Engineer: The target is a DUF6968 family protein from Bradyrhizobium.

Target sequence: MLWNERALIEYEFNYGRQQRKAVARLGFPERDNAFEDEWVCSFQIEGLKDGRVRRARGADGLQALTIASMAVRGLLDRLKMIRVENEPYEVVFPRYLPFCFGVEFHRQLCQMVDECVTRKKRQISRRRSRRN

Starting binder: MIEYLVQYYFSIEDEEYKKYLKKVDSGTVTDDDIEDFAAYLFDLDVIRKKFEENGLSDEDFKIFKRYFLGEN

Structure prediction before any mutation:
């Protein structure tokens, strides 16, 4: 299936040894006319052999978009030798901390991230102080 | 719910992924290897088997199929 929608994101990149050109796309989440309470968000990585347009679904537009973004990020993490001229794909397609093991574990992971960020900030401040 | 299944799916230990990563790490990975693994991730039979092996229900697979893969 060819892409025939307005894209929310078009992200050009190269991958593999031959640096094949590819485009990752996310569509705008839209309500599915056939299913009143479902939302759909299209996504693809054009340039793969199996680069067909796929559709994630959700109970609302944010959920559909989130699932589509997770799918694209999951693919990008597994493609290798990616080269881009602009933003790294990790900035464009975020990865979520795991919540598949429950909200309490997710909160623990968030705390660990906050602590790590705090340590990094302190490290940067020490380097700046040593220079002056 | 479906965000849960997507995260869980990508967290499953996968021998094919381990083999693929060894090729990447040793510098022997080919572009065909990359393409084959990308197709492997969305193969319905592969996904169904992984769900079964990891104790996920047929209903969980149907939800994953409908919402993540876009299959009716």
């Amino acid at each position: 299936m060819l892409w025939n929608e307005r894209a929310l994101i078009e992200y050009e990149f190269n991958y593999g040894r031959q640096q094949r050109k590819a485009v990752a796309r996310l569509g705008f989440p839209e309500r599915d006319n056939a299913f009143e309470d479902e939302w759909v968000c299209s996504f693809q990585i054009e340039g793969l052999k199996d680069g067909r347009v796929r559709r994630a679904r959700g109970a609302d537009g944010l959920q559909a978009l989130t699932i589509a973004s997770m799918a694209v990020r999951g693919l990008l993490d597994r493609l290798k030798m990616i080269r881009v001229e602009n933003e790294p794909y990790e900035v464009v397609f975020p990865r979520y901390l795991p919540f598949c093991f429950g909200v309490e574990f997710h909160r623990q992971l968030c705390q660990m991230v906050d602590e790590c960020v705090t340590r990094k900030k302190r490290q940067i401040s020490r380097r700046r102080s040593r220079r002056n | 719910m479906i965000e849960y299944l997507v995260q869980y799916y990508f967290s499953i230990e996968d021998e094919e992924y381990k083999k693929y990563l060894k090729k990447v790490d040793s510098g022997t990975v080919t572009d065909d290897d990359i393409e084959d693994f990308a197709a492997y991730l969305f193969d319905l039979d592969v996904i169904r088997k992984k769900f079964e092996e990891n104790g996920l229900s047929d209903e969980d697979f149907k939800i994953f199929k409908r919402y993540f893969l876009g299959e009716n």

Analyst: Every structure and binding outcome here comes from prediction, not measurement.

Engineer: Assume the binder gets p.Tyr4Leu + p.Tyr8Val. Tyr4 rests against target Cys100, which Tyr8 only grazes. Is binding predicted to drop?

Analyst: No, it's predicted to stay about level, so the starting design remains the current lead. Leu4 meets target Phe99 and Val8 meets target Cys100. Smaller hydrophobic side chains seem adequate on this patch.

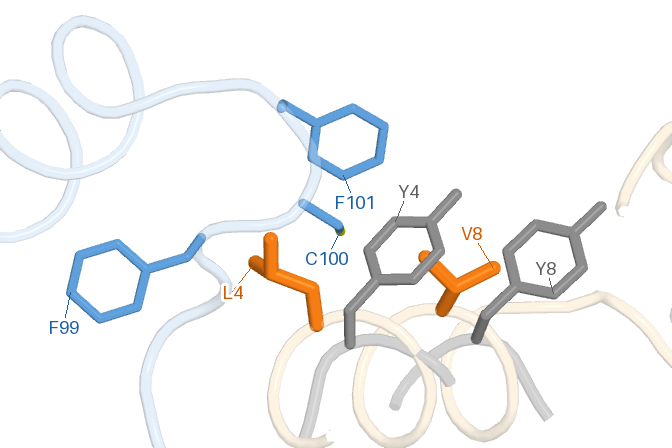
Edits p.Tyr4Leu + p.Tyr8Val near target Phe99, Cys100 and Phe101, with old side chains gray, new ones orange and target residues blue. In every panel, a dashed line is a polar contact in that particular model; only those that persist from model to model count as bonds in the text.

Engineer: Binder Asp31 hydrogen-bonds to the backbone of target Arg17 and Gln18, while binder Arg66 touches target Phe35 and salt-bridges to Glu38. Does p.Asp31Pro + p.Arg66Glu strengthen binding?

Analyst: No, predicted binding gets far weaker, with no reliable bound arrangement. Proline's side chain cannot accept those hydrogen bonds, and Glu66 would probably repel target Glu38. Either edit could be responsible.

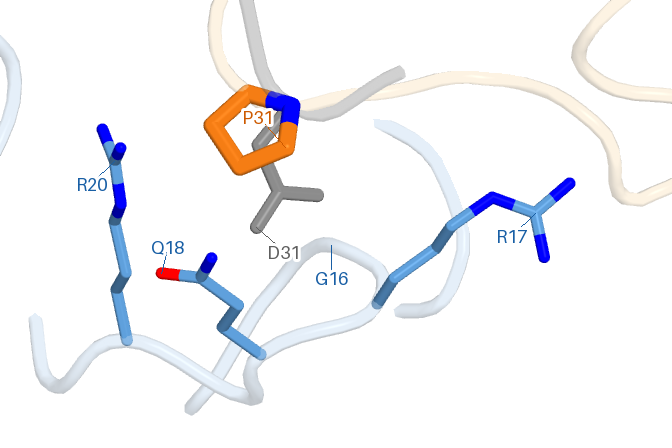
Edit p.Asp31Pro overlaid on the earlier design's pose, beside target Gly16, Arg17, Gln18 and Arg20.

Engineer: Binder Glu3 hydrogen-bonds to target Gln63. Binder Glu35 pairs with target Arg20 and hydrogen-bonds to Tyr15 and the Lys49 backbone. Is p.Glu3Ala + p.Glu35Arg an improvement or a regression?

Analyst: A large predicted regression, and the binder can't be placed with confidence. Arg35 likely brings positive charge to an already positive patch, while Ala3 has no side-chain group for hydrogen bonding.

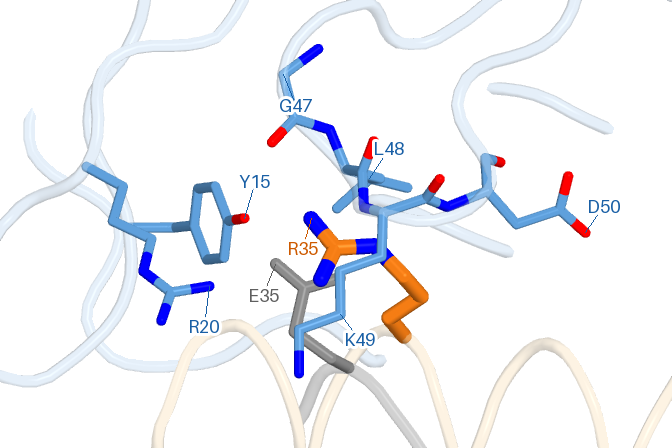
Edit p.Glu35Arg overlaid on the earlier design's pose, near target Tyr15, Arg20 and Lys49.

Engineer: Binder Tyr20 hydrogen-bonds to the target's Arg78 backbone and lies against its Lys80. Binder Leu41 also touches that arginine. Is p.Tyr20Glu + p.Leu41Asp worth pursuing?

Analyst: No, it's predicted to bind far worse, leaving no trustworthy contacts to read. Acids look attractive beside basic residues, but this patch may need bulky neighbors for the hydrocarbon stems of those side chains.

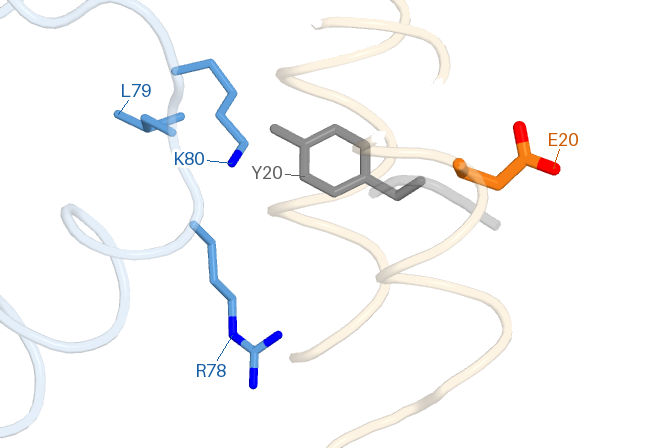
Edit p.Tyr20Glu beside target Arg78, Leu79 and Lys80.

Engineer: Binder Thr28 skims target Arg17, and binder Asp31 holds that loop's backbone. How does p.Thr28Ser + p.Asp31Lys stack up against the current lead?

Analyst: Far behind in predicted binding, with no convincing docked structure. I suspect Lys31, which replaces a hydrogen-bond acceptor with a positive charge near target arginines, though the edits aren't separated.

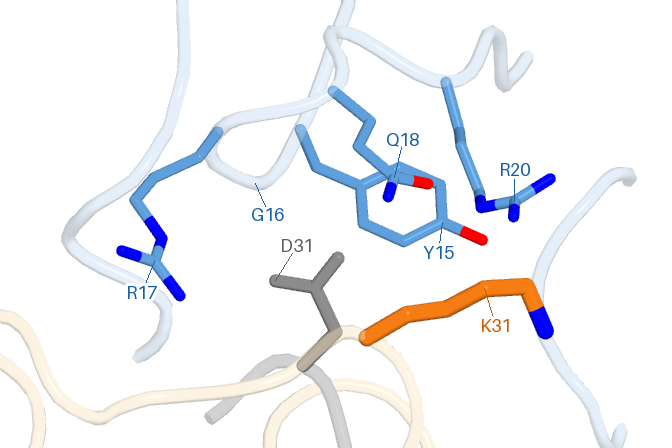
Edit p.Asp31Lys with target Tyr15, Arg17, Gln18 and Arg20.

Engineer: Binder Tyr17 leans on target Arg78, and binder Phe42 on target Arg54 and Leu75. What does p.Tyr17Phe + p.Phe42Met do to affinity?

Analyst: It reduces predicted affinity. Phe17 has no stable target contact, while Met42 keeps both partners. The tyrosine hydroxyl may help at 17, or a rigid ring may fit better than a flexible chain at 42.

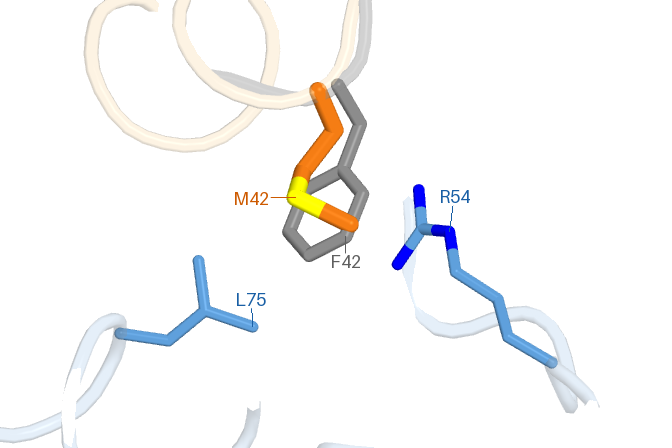
Edit p.Phe42Met beside target Arg54 and Leu75.

Engineer: Binder Leu21 only brushes target Lys80, and binder Ala38 scarcely reaches target Leu48, Leu75 and Leu79. With p.Leu21Trp + p.Ala38Leu, is binding predicted to drop?

Analyst: Yes, it's predicted to drop. Trp21 now lies against target Lys80, and Leu38 against target Leu48 and Leu79. However, packing is lost between binder Tyr17 and target Arg78, and between binder Glu35 and target Tyr15. The added bulk may displace its neighbors.

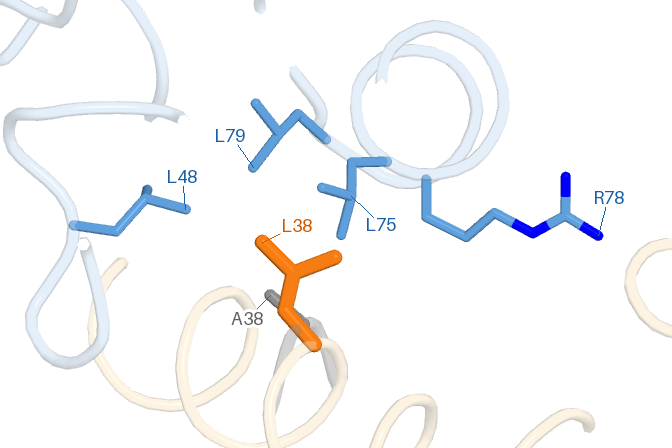
Edit p.Ala38Leu among target Leu48, Leu75, Arg78 and Leu79.

Engineer: Binder Val29 hydrogen-bonds through its backbone to target Arg17, and binder Glu35 engages target Tyr15, Arg20 and Lys49. Does p.Val29Ile + p.Glu35Ile strengthen binding?

Analyst: No, modelled binding gets much weaker, and the binder's placement is uncertain. Ile35 can supply neither a salt bridge nor side-chain hydrogen bonds, which suggests this site needs an acid, beyond simply avoiding positive charge.

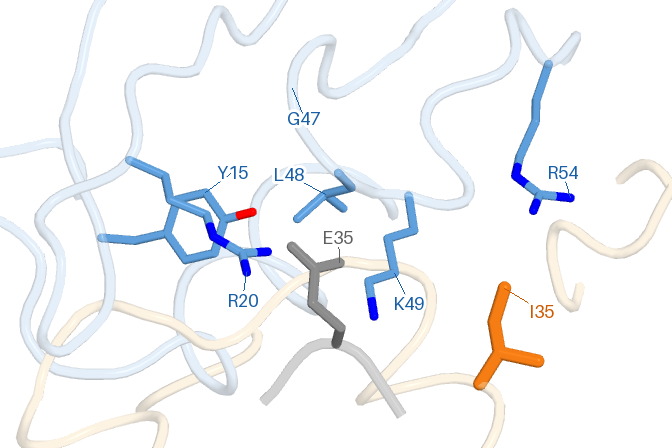
Edit p.Glu35Ile overlaid on the earlier design's pose, near target Tyr15, Arg20 and Lys49.

Engineer: Binder Glu35 also touches target Leu48, and binder Phe37, on the same third helix, rests on target Arg78. Is p.Glu35Asp + p.Phe37Met an improvement or a regression?

Analyst: A predicted improvement, and this mutant becomes the current lead. Asp35 keeps its bonds to target Tyr15 and Arg20, though it lets go of Leu48 and the Lys49 backbone. Met37 makes no lasting target contact, and binder Asp32 gains a salt bridge to target Arg20. The shorter acid may let neighboring acids share that arginine, but either edit could contribute.

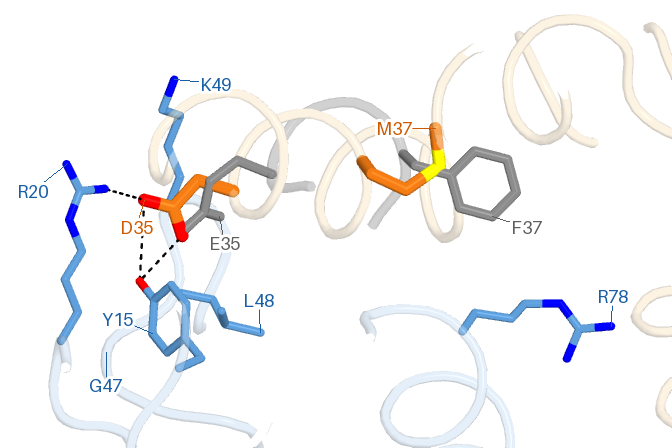
Edits p.Glu35Asp + p.Phe37Met with target Tyr15, Arg20, Lys49 and Arg78.

Engineer: Binder Asp31 now pairs with target Arg20 as well as holding the loop backbone. Binder Ala38 still just grazes the target leucines. How does p.Asp31Thr + p.Ala38Thr compare with the current lead?

Analyst: Far behind it, as computed. Thr31 touches target Tyr15 and Arg20 but loses the hydrogen bonds and salt bridge. Thr38 meets target Leu48 and Leu75, and contacts shift along the binder's first helix. Losing the carboxylate is a likely cause, and a hydroxyl among leucines may add to the cost.

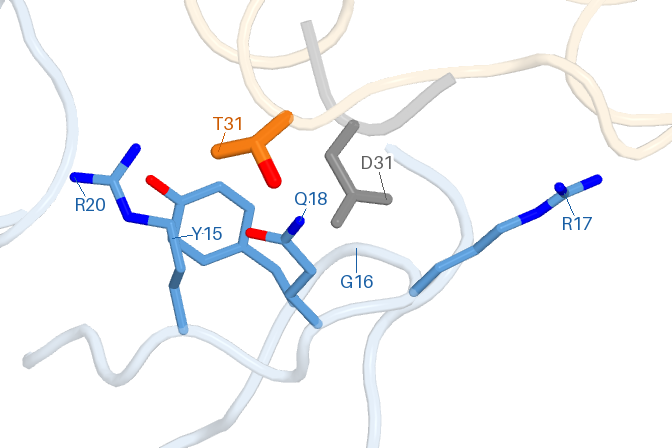
Edit p.Asp31Thr beside target Tyr15, Arg17, Gln18 and Arg20.

Engineer: Binder Asp36 salt-bridges to target Lys49, and binder Phe42 sits against target Arg54 and Leu75. Is p.Asp36Lys + p.Phe42Asp worth pursuing?

Analyst: No, it's expected to bind worse. Lys36 has no consistent partner. Asp42 pairs with target Lys49 and Arg54 but leaves Leu75, and binder Asp31 loses its bridge to target Arg20. The new salt bridges apparently don't repay the lost ones and the lost hydrophobic contact.

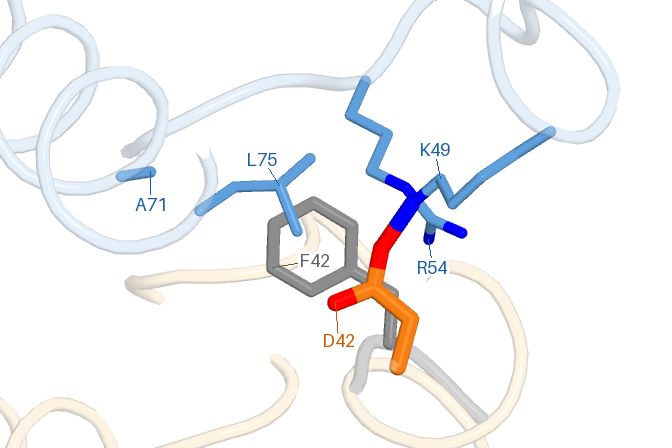
Edit p.Phe42Asp with target Lys49, Arg54, Ala71 and Leu75.

Engineer: Binder Thr28 hardly reaches target Arg17. Binder Tyr67, in the fifth helix, hydrogen-bonds to target Glu38 and pairs backbone to backbone with Arg57. What does p.Thr28Glu + p.Tyr67Phe do to affinity?

Analyst: It raises predicted affinity, so both edits join the current lead. Phe67 gives up target Glu38, keeps the backbone bond and lies against target Arg57 and Gly58. Glu28 stays peripheral, while binder Gln7 gains a hydrogen bond to the target's Cys100 backbone. The ring may settle better without its hydroxyl, or Glu28 may attract target Arg17 from a distance.

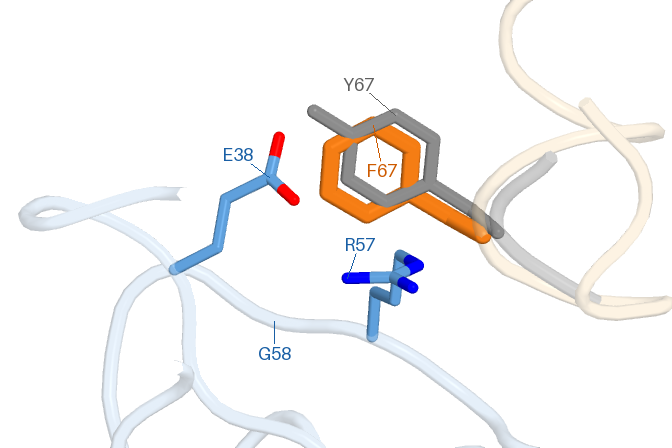
Edit p.Tyr67Phe beside target Glu38, Arg57 and Gly58.

Engineer: Suppose p.Glu28Lys + p.Asp36Asn comes in, where Glu28 skims target Arg17 and Asp36 pairs with target Lys49. Is binding predicted to drop?

Analyst: Yes, a drop is predicted. Lys28 remains marginal, and Asn36 only brushes target Lys49, without a salt bridge. Both edits remove negative charge facing a basic surface, which probably weakens the attraction.

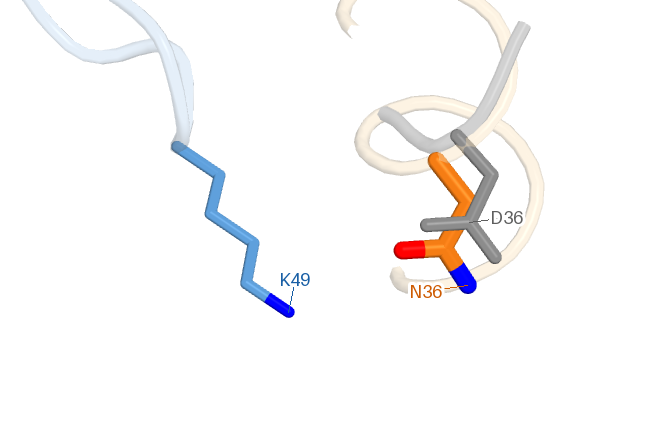
Edit p.Asp36Asn beside target Lys49.

Engineer: Binder Ala39 makes glancing contact with target Asp50, and binder Phe67 covers target Arg57 and Gly58. Does p.Ala39Ile + p.Phe67Tyr strengthen binding?

Analyst: No, computed binding gets weaker. Ile39 presses against target Lys49 and Asp50, and Tyr67 regains the hydrogen bond to target Glu38 but leaves Gly58. That bond may not repay the cost of shedding water, or isoleucine may suit its charged neighbors poorly.

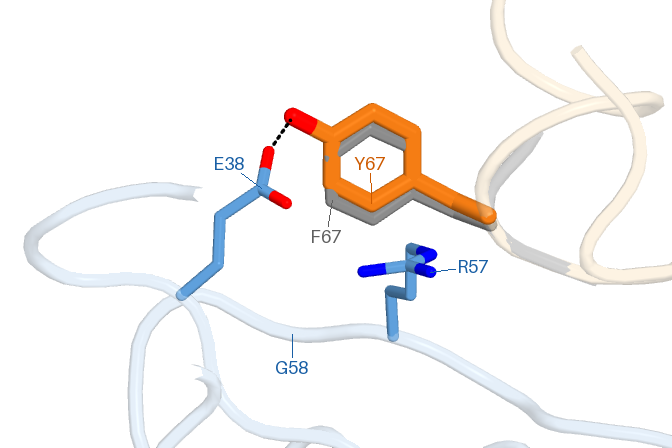
Edit p.Phe67Tyr with target Glu38, Arg57 and Gly58.

Engineer: Binder Tyr17 rests on target Arg78, and binder Glu28 sits at the fringe of target Arg17. Is p.Tyr17Gln + p.Glu28Asn an improvement or a regression?

Analyst: A predicted regression. Each new side chain only grazes its arginine. Binder Phe10 also loses its packing against target Arg78, and binder Glu71 its bridge to target Arg54. Tyrosine may help organize the patch around target Arg78, though the lost charge at 28 could matter too.

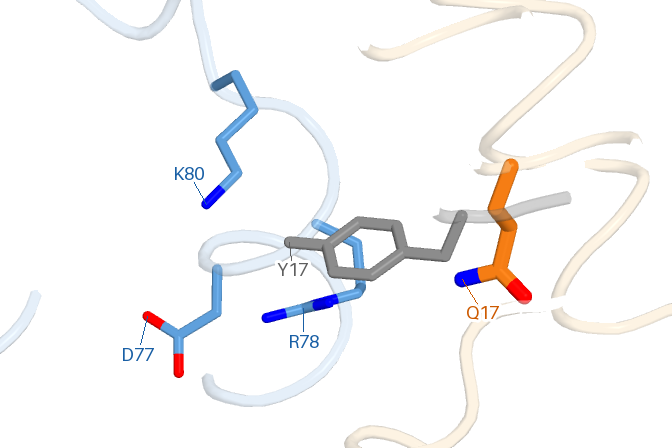
Edit p.Tyr17Gln near target Asp77, Arg78 and Lys80.

Engineer: Binder Phe10 lies over target Gly74 and Arg78, while binder Arg66 touches target Phe35 and pairs with Glu38, close to the like-charged Arg57. Is p.Phe10Tyr + p.Arg66Glu worth pursuing?

Analyst: No, it's predicted to bind far worse. Tyr10 keeps both partners and adds target Ala71. Glu66 makes a backbone hydrogen bond to target Arg57 but abandons Phe35 and Glu38, and binder Gln7 loses its bonds to target Leu97 and Phe99. Both mutants carrying Glu66 fare very poorly, which points to the charge reversal without isolating it.

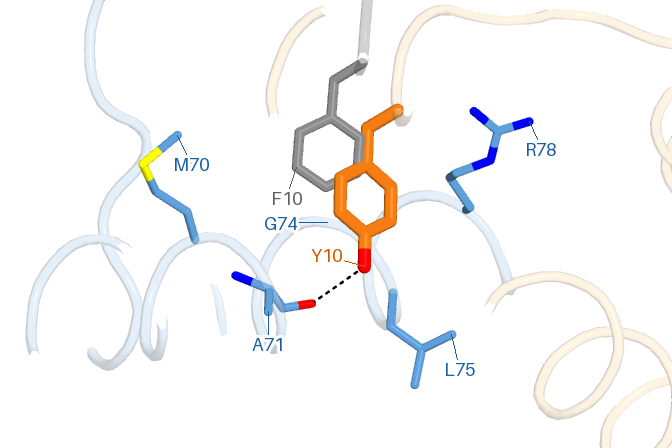
Edit p.Phe10Tyr among target Met70, Ala71, Gly74 and Arg78.

Engineer: Binder Asp35 engages target Tyr15, Arg20 and Lys49, and binder Phe67 rests on target Arg57 and Gly58. How does p.Asp35Glu + p.Phe67Lys stack up against the current lead?

Analyst: Behind it in predicted binding. Glu35 keeps the same contacts, so they don't explain the decline. Lys67 retains the backbone bond but loses target Gly58, and its positive charge may sit poorly beside target Arg57.

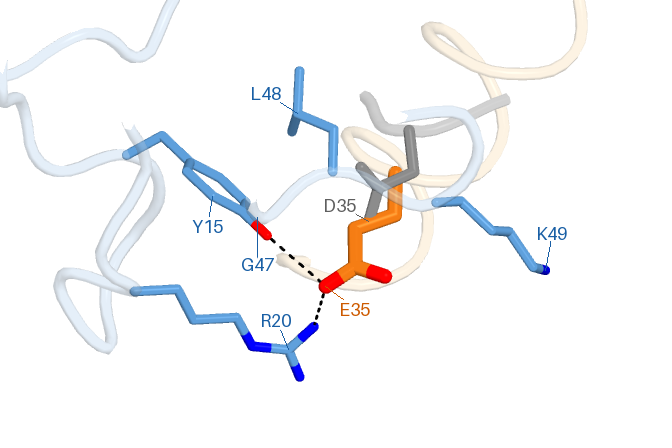
Edit p.Asp35Glu near target Tyr15, Arg20 and Lys49.

Engineer: Binder Leu21 just reaches target Lys80, and the backbone of binder Val29 bonds to target Arg17. What does p.Leu21Tyr + p.Val29Leu do to affinity?

Analyst: It reduces modelled affinity. Both new side chains meet target Lys80 and the backbone bond survives, but binder Gln7 loses target Cys100 and binder Glu71 its bridge to target Arg54. As with tryptophan at 21, extra bulk may shift the binder at the expense of contacts elsewhere.

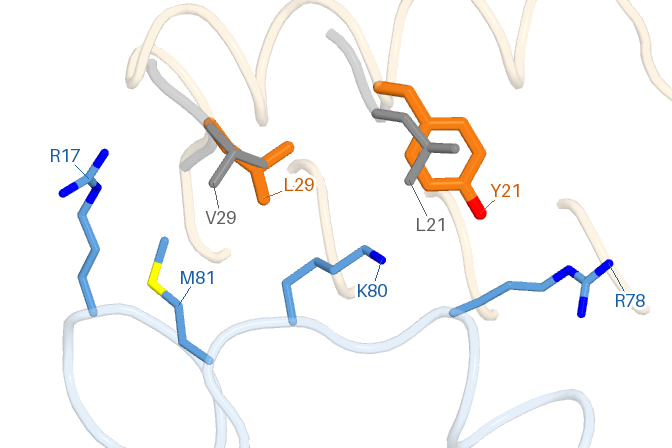
Edits p.Leu21Tyr + p.Val29Leu with target Arg17, Arg78, Lys80 and Met81.

Engineer: Which design comes out best overall?

Analyst: The one carrying p.Thr28Glu + p.Glu35Asp + p.Phe37Met + p.Tyr67Phe. It's predicted to bind far better than the start, with a confidently modelled interface.

Final binder: MIEYLVQYYFSIEDEEYKKYLKKVDSGEVTDDDIDDMAAYLFDLDVIRKKFEENGLSDEDFKIFKRFFLGEN

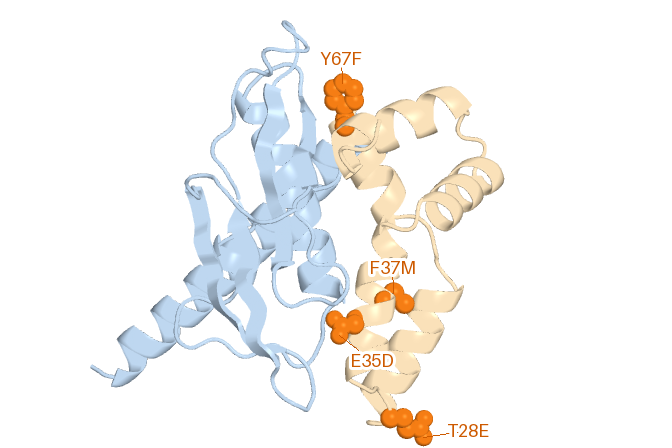
The whole final complex, with the target pale blue, the binder pale orange and side chains that differ from the start as orange spheres.

Engineer: What does this target want from a binder?

Analyst: The edits come in pairs, so preferences at single positions are inferences. The predictions favor an acidic third helix facing target Arg20 and Lys49. That means binder Asp31, which also grips the target's Arg17 and Gln18 backbone, an acid at 35, preferably aspartate, to bond with target Tyr15, and support from binder Asp32 and Asp36. A nearby acid at 28 may help.

They also favor aromatic and hydrophobic side chains, namely binder Phe10, Tyr17, Tyr20, Leu41 and Phe42, across target Leu75, Arg78 and Lys80. In the fifth helix, they favor Arg66 opposite target Glu38 and Phe67 over target Arg57 and Gly58. Binder Gln7, never edited, bonds to the backbone of the target loop around Phe99, where binder positions 4 and 8 tolerate smaller hydrophobic residues.

The predictions argue against removing those acids, reversing the charge at 66, putting acids at 20, 41 or 42, and adding bulk at 21, 38 or 39. A mutant that gains a local contact often loses others elsewhere, so the whole predicted interface is the better guide.